Q: How does a nanobody grip a site where greasy side chains sit beside charged ones and a strand offers its backbone for hydrogen bonding? The target is a NIPSNAP domain-containing protein from a marine sediment metagenome.

Target sequence: MVVYMLTVWYPFNKAQEVTNIVSKYTTFPDFITKWRVFGTAAGKKGVKSYNLIYVQDDKTAEATAYIVRLQQEFTDAVDGYTYKVEILLSMSDMQKAQAVKL

Starting nanobody: DVQLVESGGGVVQPGGSLRLSCVASGYSLSYYHVGWYRQAPGKEREKVAHIKTDGSTDYADSAKGRFTISRDESKNTVYLQMNSLRPEDTAAYYCRALLSGSPEQYWGQGTLVTVSS

The two are predicted to dock like this:
């Protein structure tokens, strides 16, 4: 299982626009097994959203493309919307990386 | 800890009935759009029924008139009542909870329904 951190920022006065866009999506790819959302206020930057997206191991290329494509719709539609995508490594993943010969 | 768990699957004869349950723990389903989906071997997962937070429902054509989706808020549970079952209803049935206005979502691990003579 692969976990993505999608971090999102948008102005407070755009929160309803973001909600309206996401409400149009009632279907998500079945390689996304879980999606947790946490939000906070980030001062003058507005809303900051932390998104933990859980994806099937063999679907990282598809998941990356899907996540980025979806974020482009928000970026195009909502002034001041920005995002960052990171792949998170578990401690066991980091131990496997240390074993890789260079 | 947040979970979504299906139950109530089994083996039934054609024309029989089953009630599937979808139970959340760690959060209230009353804020979630909840859907039942199914996947037969070798086929893609397909919508069966949805219930929105306002109680409105939507059904796939194959389920209309035979299946009923409902909520029991006191048990934090969504049901799928399946009547007049047919062999083509044989599938793994999955529940999905989607927070209204958010990509936040949870899937259950599925419950198997087999309809055979």
């Amino acid at each position: 299982m692969v976990v993505y951190m999608l971090t999102v920022w948008y102005p407070f006065n755009k929160a309803q626009e973001v909600t309206n866009i996401v409400s149009k999506y009632t279907t998500f790819p079945d390689f996304i097994t879980k999606w947790r959302v946490f939000g906070t206020a980030a001062g003058k930057k507005g809303v900051k959203s932390y998104n933990l997206i859980y994806v099937q191991d063999d679907k990282t290329a598809e998941a990356t493309a899907y996540i980025v494509r979806l974020q482009q719709e928000f970026t195009d539609a909502v002034d001041g919307y920005t995002y960052k995508v990171e792949i998170l490594l578990s401690m066991s993943d980091m131990q496997k990386a240390q074993a890789v010969k260079l | 800890d947040v979970q979504l768990v299906e139950s109530g699957g089994g083996v039934v004869q054609p024309g029989g009935s089953l009630r599937l349950s979808c139970v959340a723990s760690g959060y209230s389903l009353s804020y979630y759009h909840v859907g039942w989906y199914r996947q037969a071997p070798g086929k893609e997962r397909e919508k069966v029924a949805h219930i929105k937070t306002d109680g409105s429902t939507d059904y796939a054509d194959s389920a209309k008139g035979r299946f009923t989706i409902s909520r029991d808020e006191s048990k934090n549970t969504v049901y799928l009542q399946m009547n007049s079952l047919r062999p083509e209803d044989t599938a793994a049935y999955y529940c999905r909870a989607l927070l209204s206005g958010s990509p936040e979502q949870y899937w259950g691990q599925g419950t198997l329904v087999t309809v055979s003579s």

A: It has to cover nonpolar surface without leaving polar groups unpaired. Every structure and binding effect here, however believable, is computed rather than measured. Numbering is sequential along each chain, with no antibody scheme.

The starting nanobody mainly uses its CDR3 loop, which meets the target's nonpolar Val22, Phe28, Trp35 and Val37 and its charged Lys34 and Arg36. From the framework, Arg45 touches target Asp30 and Trp107 touches target Thr33.

Q: Each step modifies the best design so far. Would R96E+P103G outcompete the starting nanobody?

A: No, it is predicted to lose. Originally, binder Arg96 hydrogen-bonds to the backbone of target Thr26, and Pro103 nestles against target Val22, Phe28, Trp35 and Val37. A glutamate side chain cannot donate that bond, and glycine lacks proline's ring. Either loss could matter, but the variant has no reliable pose from which to read new contacts.

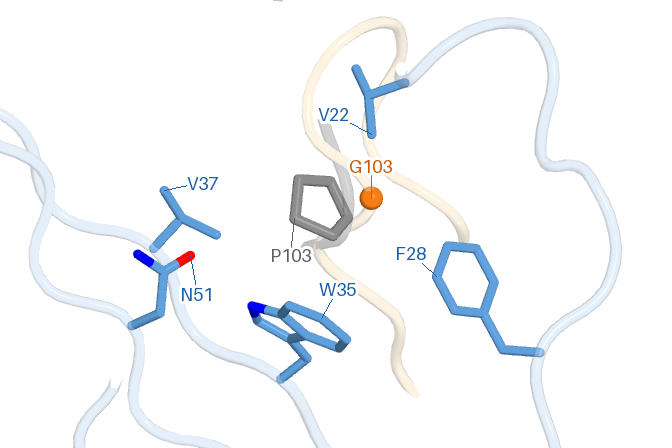
P103G is overlaid on the earlier pose near target Phe28 and Trp35, with the old side chain gray, the new residue orange and target residues blue. Dashes in these pictures mark polar contacts in a single prediction; the text goes by what most predictions agree on, which may be fewer bonds.

Q: Does S102T+Y106W weaken or strengthen the association?

A: It is predicted to weaken it. Binder Ser102 only grazes target Val22 and Val37, while Tyr106 lies against target Lys34 and Arg36. The larger replacements may fit poorly, though their placement is uncertain.

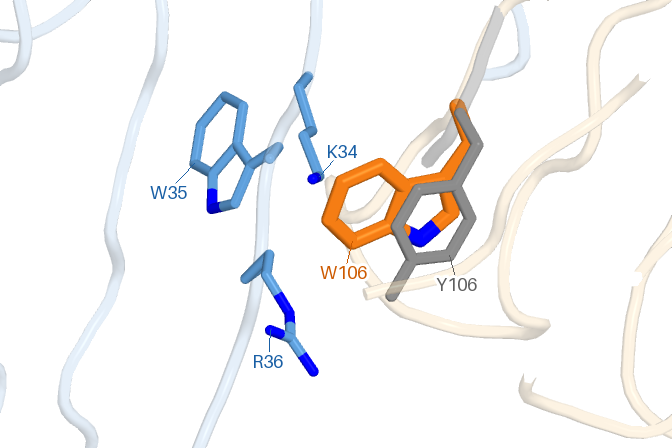
Y106W is overlaid on the earlier pose beside target Lys34, Trp35 and Arg36.

Q: Is S102Y+P103D+Y106L favourable for binding?

A: No, it is computed to be unfavourable, and no dependable pose emerges. Aspartate would bring a charge to the nonpolar patch that binder Pro103 covers, and leucine removes the ring beside target Lys34 and Arg36. No single substitution can be blamed.

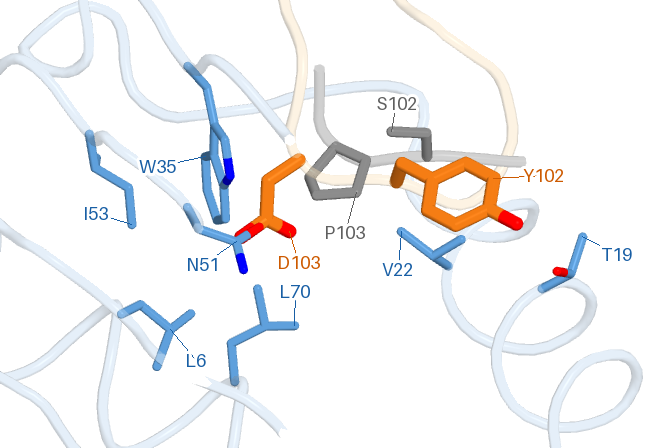
P103D and S102Y are overlaid on the earlier pose near target Thr19, Val22 and Trp35.

Q: In what direction, if any, would P103A move binding?

A: Downward, by prediction, with the pose unresolved. This step isolates binder Pro103. Alanine is also nonpolar, but it offers less surface to target Val22, Trp35 and Val37 and leaves the backbone freer, so proline's shape or stiffness probably matters.

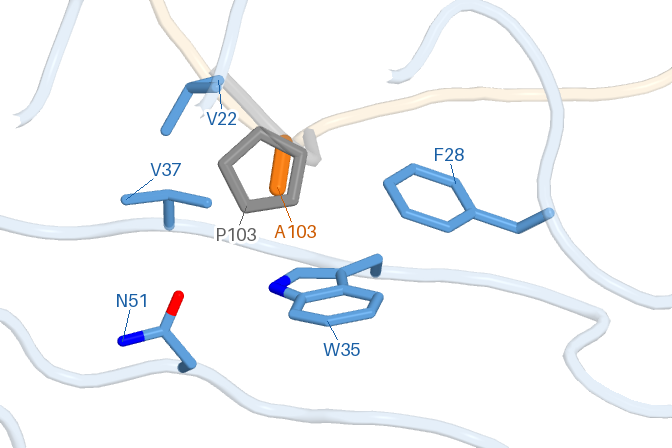
P103A is shown with target Val22, Phe28, Trp35 and Val37.

Q: Would L98Y+E104L outcompete the best design so far?

A: No, it is expected to lose. Binder Leu98 rests on target Thr26 and Phe28, and Glu104 on target Val37. Leucine beside valine sounds suitable, and tyrosine might be too large, but without a trustworthy pose the contacts cannot identify the cause.

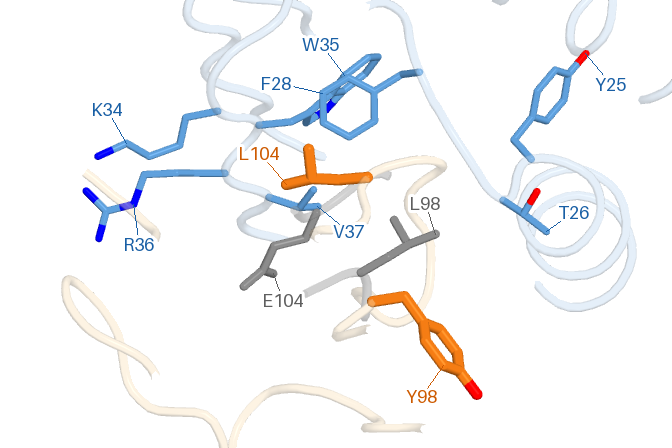
E104L and L98Y appear with target Thr26, Phe28 and Val37.

Q: Does S102T+E104L tighten or loosen the association?

A: It loosens the modelled association. Both substitutions add nonpolar, branched side chains near target Val37, yet no clear pose results. Extra grease there is apparently not enough, though neither change is tested alone.

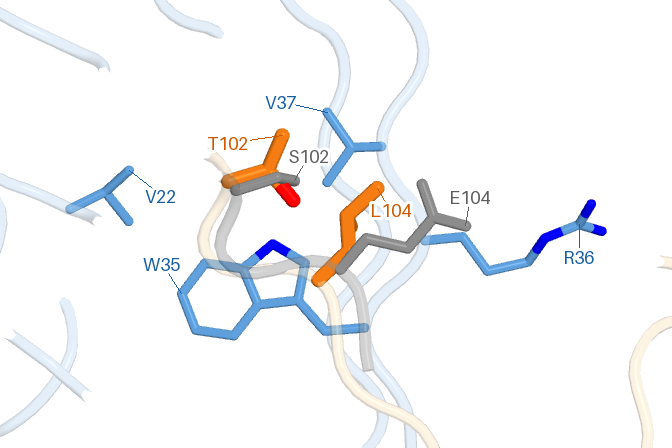
E104L and S102T are overlaid on the earlier pose near target Val22 and Val37.

Q: Would G101P+P103I be a favourable change?

A: No, the prediction is unfavourable, and the new contacts are uncertain. Binder Gly101 skims the target helix at Thr19, Val22 and Ser23. Adding a proline there while removing binder Pro103 shifts where the loop is rigid, which may distort its turn.

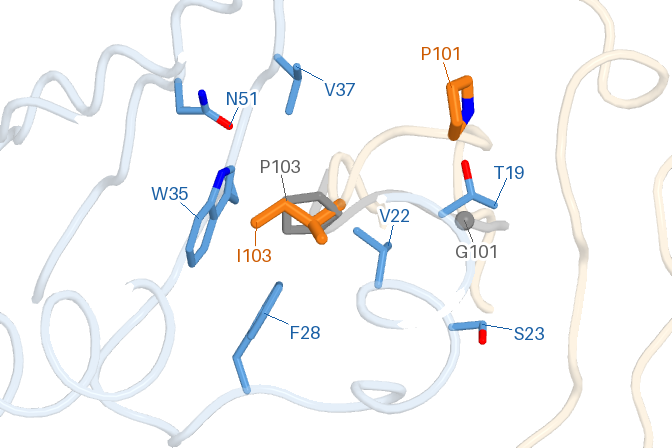
P103I and G101P appear with target Thr19, Val22, Ser23 and Trp35.

Q: Which way, if any, would H33Y+L98E+Q105I move binding?

A: Predicted binding goes down, with no settled pose. Binder His33, in CDR1, has no stable target contact, but Leu98 and Gln105 both lean on target Phe28. Glutamate is probably a poor neighbour for that ring. The bond from binder Gln105 to target Trp35 runs between backbones, so isoleucine need not break it.

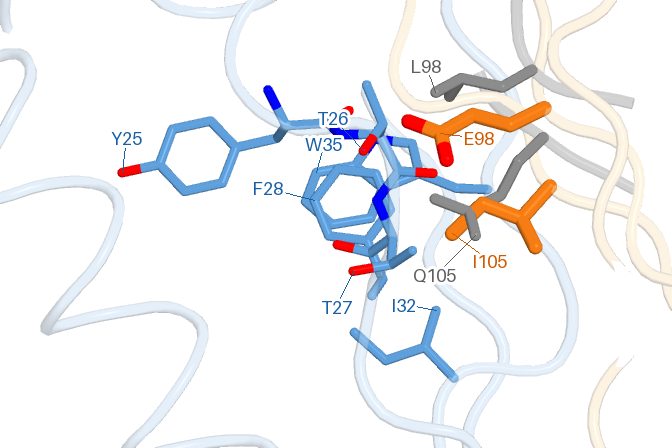
Q105I and L98E appear with target Thr26, Phe28 and Trp35.

Q: Would L98H+Q105F beat the starting design for the target?

A: Yes, it is predicted to win, and both substitutions carry forward. Binder His98 keeps leucine's contacts with target Thr26 and Phe28 and adds hydrogen bonds to the backbone of Tyr25 and Thr26. Where glutamine packs only against target Phe28, binder Phe105 also reaches target Ile32, Thr33, Lys34 and Trp35, and its backbone hydrogen bond moves from Trp35 to Arg36.

Nearby, binder Glu104 gains contact with target Arg36 and a bond to the Val37 backbone, while binder Tyr106 leaves target Lys34. The phenyl ring plausibly covers this nonpolar surface better than an amide does, but the credit belongs to the pair.

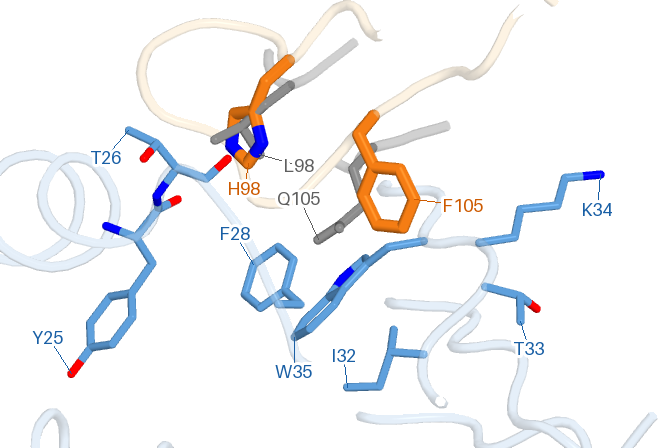
Q105F and L98H appear with target Tyr25, Thr26, Phe28, Ile32 and Trp35.

Q: Does adding L99F weaken or strengthen the association?

A: It greatly weakens the predicted association and leaves the pose in doubt. Binder Leu99 has no persistent target contact, so the contacts do not explain this.

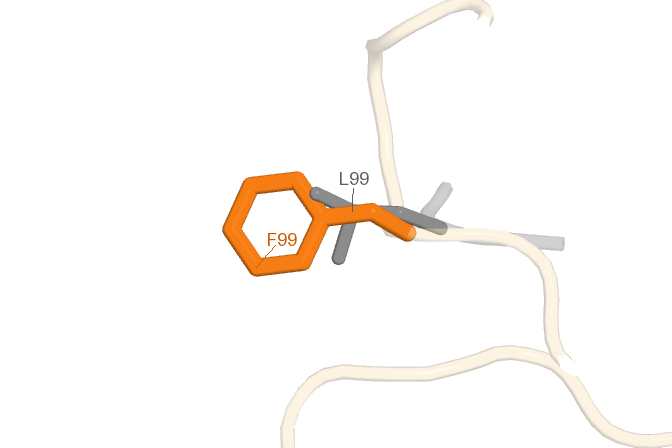
L99F is shown with no target residue close enough to draw.

Q: Is T53S favourable?

A: No, it is computed to be strongly unfavourable, with no reliable pose. Binder Thr53, in CDR2, loses only a methyl group and has no steady hold on the target, leaving the drop unexplained.

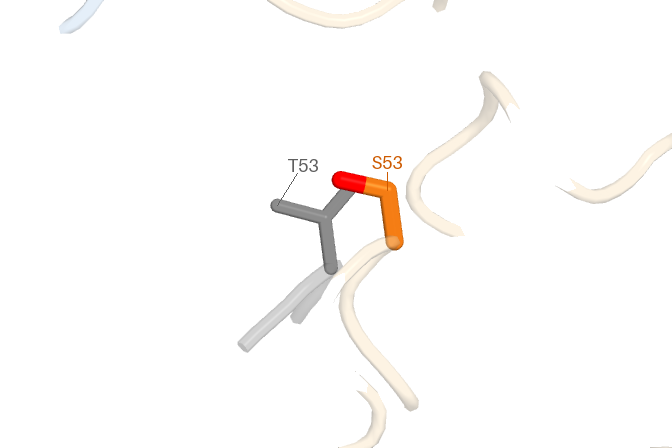
T53S is shown without target residues, as none lies near enough.

Q: Where would S102W+Y106A take binding?

A: Far downward, by prediction. Tryptophan may crowd the spot where binder Ser102 brushes target Val22 and Val37, while alanine removes the ring lying on target Arg36. Both are inferences, since the variant cannot be placed confidently.

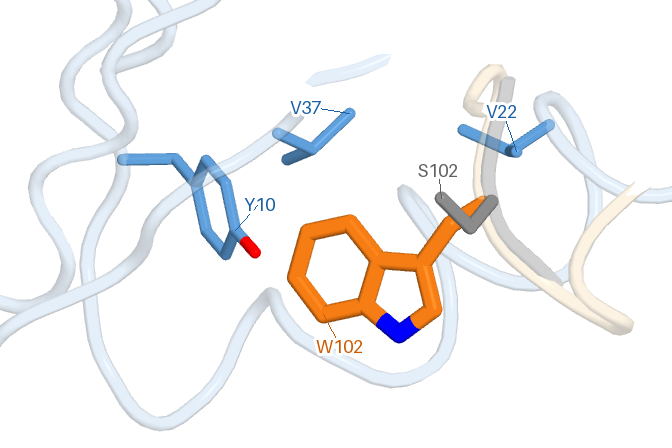
S102W appears with target Tyr10, Val22 and Val37.

Q: Would R96S+G101S outcompete the best design so far?

A: No, it is expected to lose heavily, and its pose is unclear. Serine is probably too short to replace binder Arg96's bond to target Thr26 and offers little packing in exchange. Replacing binder Gly101 may also strain the turn beside the target helix.

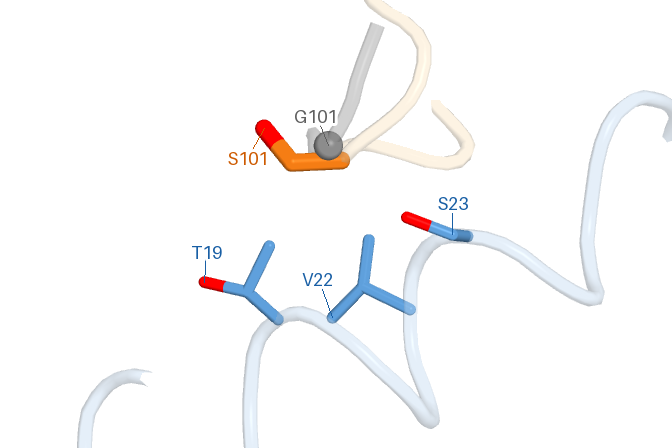
G101S is overlaid on the earlier pose near target Thr19, Val22 and Ser23.

Q: Does R96L+H98L+L99F weaken or strengthen the association?

A: It is predicted to strengthen it, and all three are kept. Binder positions 96 and 98 give up their hydrogen bonds to the target backbone, and both leucines rest against target Phe28. Nonpolar cover for that ring may outweigh the lost bonds.

Elsewhere, binder Asp1 gains a salt bridge to target Lys34, and binder Arg45 meets target Asp30. Binder Pro103 trades target Phe28 for Val22, and binder Glu104 loses its contact with target Arg36 and its bond to Val37. Binder Phe99 makes no lasting contact. Since L99F alone is so damaging, its effect seems to depend on its neighbours.

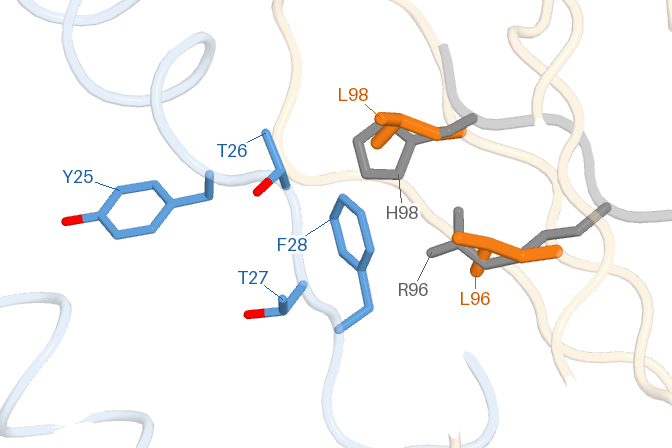
H98L and R96L appear with target Tyr25, Thr26, Thr27 and Phe28.

Q: Is L96P+G101R a favourable step?

A: No, it is modelled as very unfavourable, without a credible pose. Proline could disturb the binder backbone and cost Leu96's contact with target Phe28. Arginine puts bulk and charge where glycine just clears the target helix.

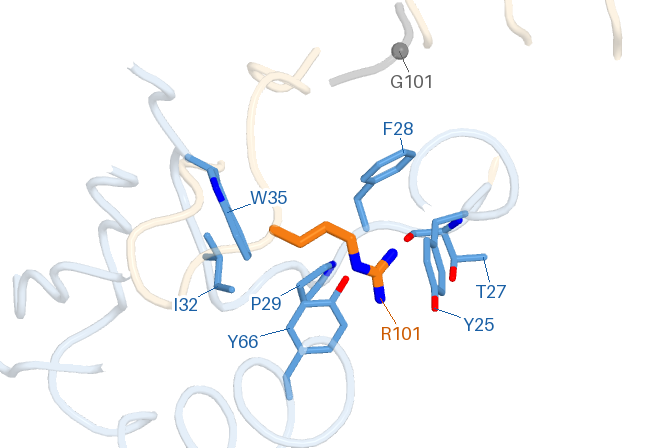
G101R is overlaid on the earlier pose with target Tyr25, Phe28 and Trp35.

Q: In what direction would E104I+Y106E move binding, if at all?

A: Sharply downward in the prediction, with the new contacts unresolved. Binder Glu104 touches target Val37, and binder Tyr106 lies along target Lys34 and Arg36. Glutamate looks complementary to those positive charges, but a flat ring may suit their long side chains better. The isoleucine could equally be responsible.

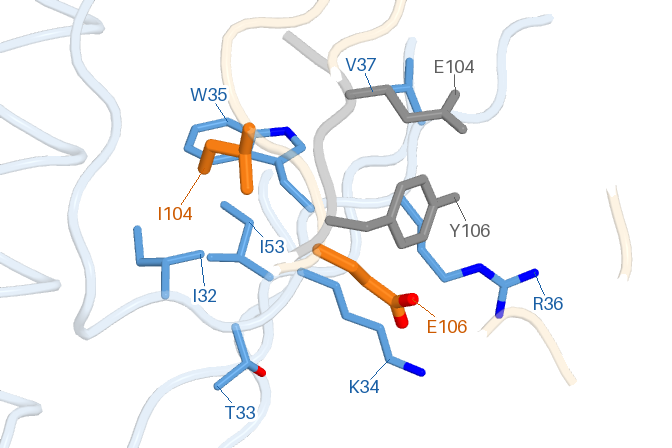
E104I and Y106E are overlaid on the earlier pose near target Lys34, Arg36 and Val37.

Q: Would L98V+F105Q outcompete the best design so far?

A: No, it is predicted to fall far behind, with no firm pose. Binder Phe105 now covers target Phe28, Pro29, Ile32 and Trp35 and pairs with the Trp35 backbone. Glutamine removes its ring, and valine shortens binder Leu98, so both probably uncover target Phe28.

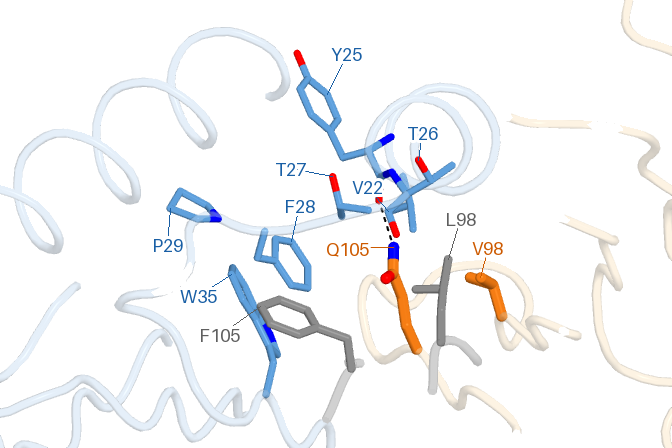
F105Q and L98V appear with target Phe28, Pro29 and Trp35.

Q: Does Y31S weaken or strengthen the association?

A: It strengthens the computed association and is retained. Neither tyrosine nor serine at this CDR1 position contacts the target steadily. Binder Val2 gains a backbone hydrogen bond to target Lys34 and packs against Arg36, which binder Asp1 releases. The effect looks indirect, and the contacts do not reveal its route.

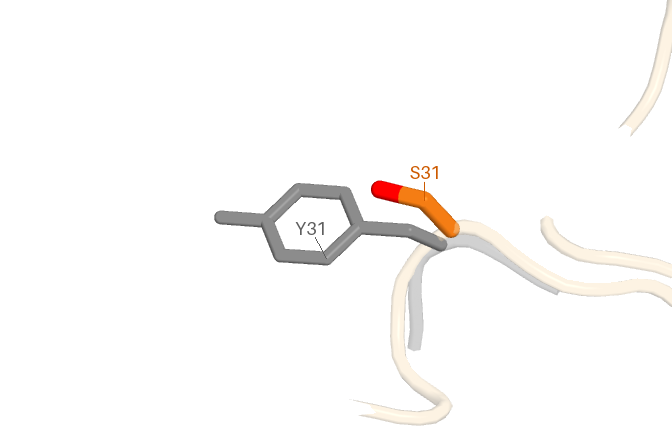
Y31S is shown with no target residue within drawing range.

Q: Which design is best overall?

A: The one carrying Y31S+R96L+L99F+Q105F, with position 98 back to leucine. It is predicted to bind far better than the start, and its interface is modelled with confidence.

Final sequence: DVQLVESGGGVVQPGGSLRLSCVASGYSLSSYHVGWYRQAPGKEREKVAHIKTDGSTDYADSAKGRFTISRDESKNTVYLQMNSLRPEDTAAYYCLALFSGSPEFYWGQGTLVTVSS

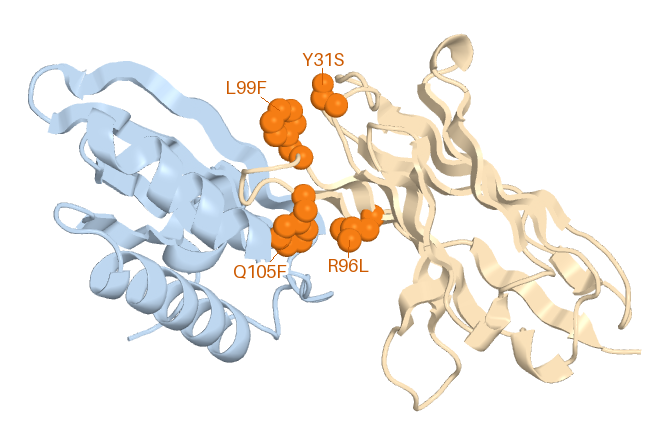
The whole final complex shows the target in pale blue and the binder in pale orange, with side chains that differ from the start as orange spheres.

Q: What does this target want from a binder?

A: The predictions favour nonpolar cover around target Phe28, supplied by binder Leu96, Leu98 and the aromatic Phe105 and Trp107. They favour proline at binder position 103, against target Val22, Trp35 and Val37, where even alanine falls short.

Along the target strand, the favoured design pairs backbones, binder Phe105 with target Trp35 and binder Trp107 with target Thr33. It meets target Lys34 and Arg36 with the ring of binder Tyr106 and with Val2, adds the acidic binder Asp1 for Lys34, and keeps binder Glu104 beside target Val37.

The predictions discourage acidic residues at binder positions 96, 98 and 103, larger ones at 101 and 102, and replacing Glu104 or Tyr106, although that evidence comes from combined substitutions. They also suggest care with binder positions 31, 53 and 99, which shift predicted binding without steadily touching the target.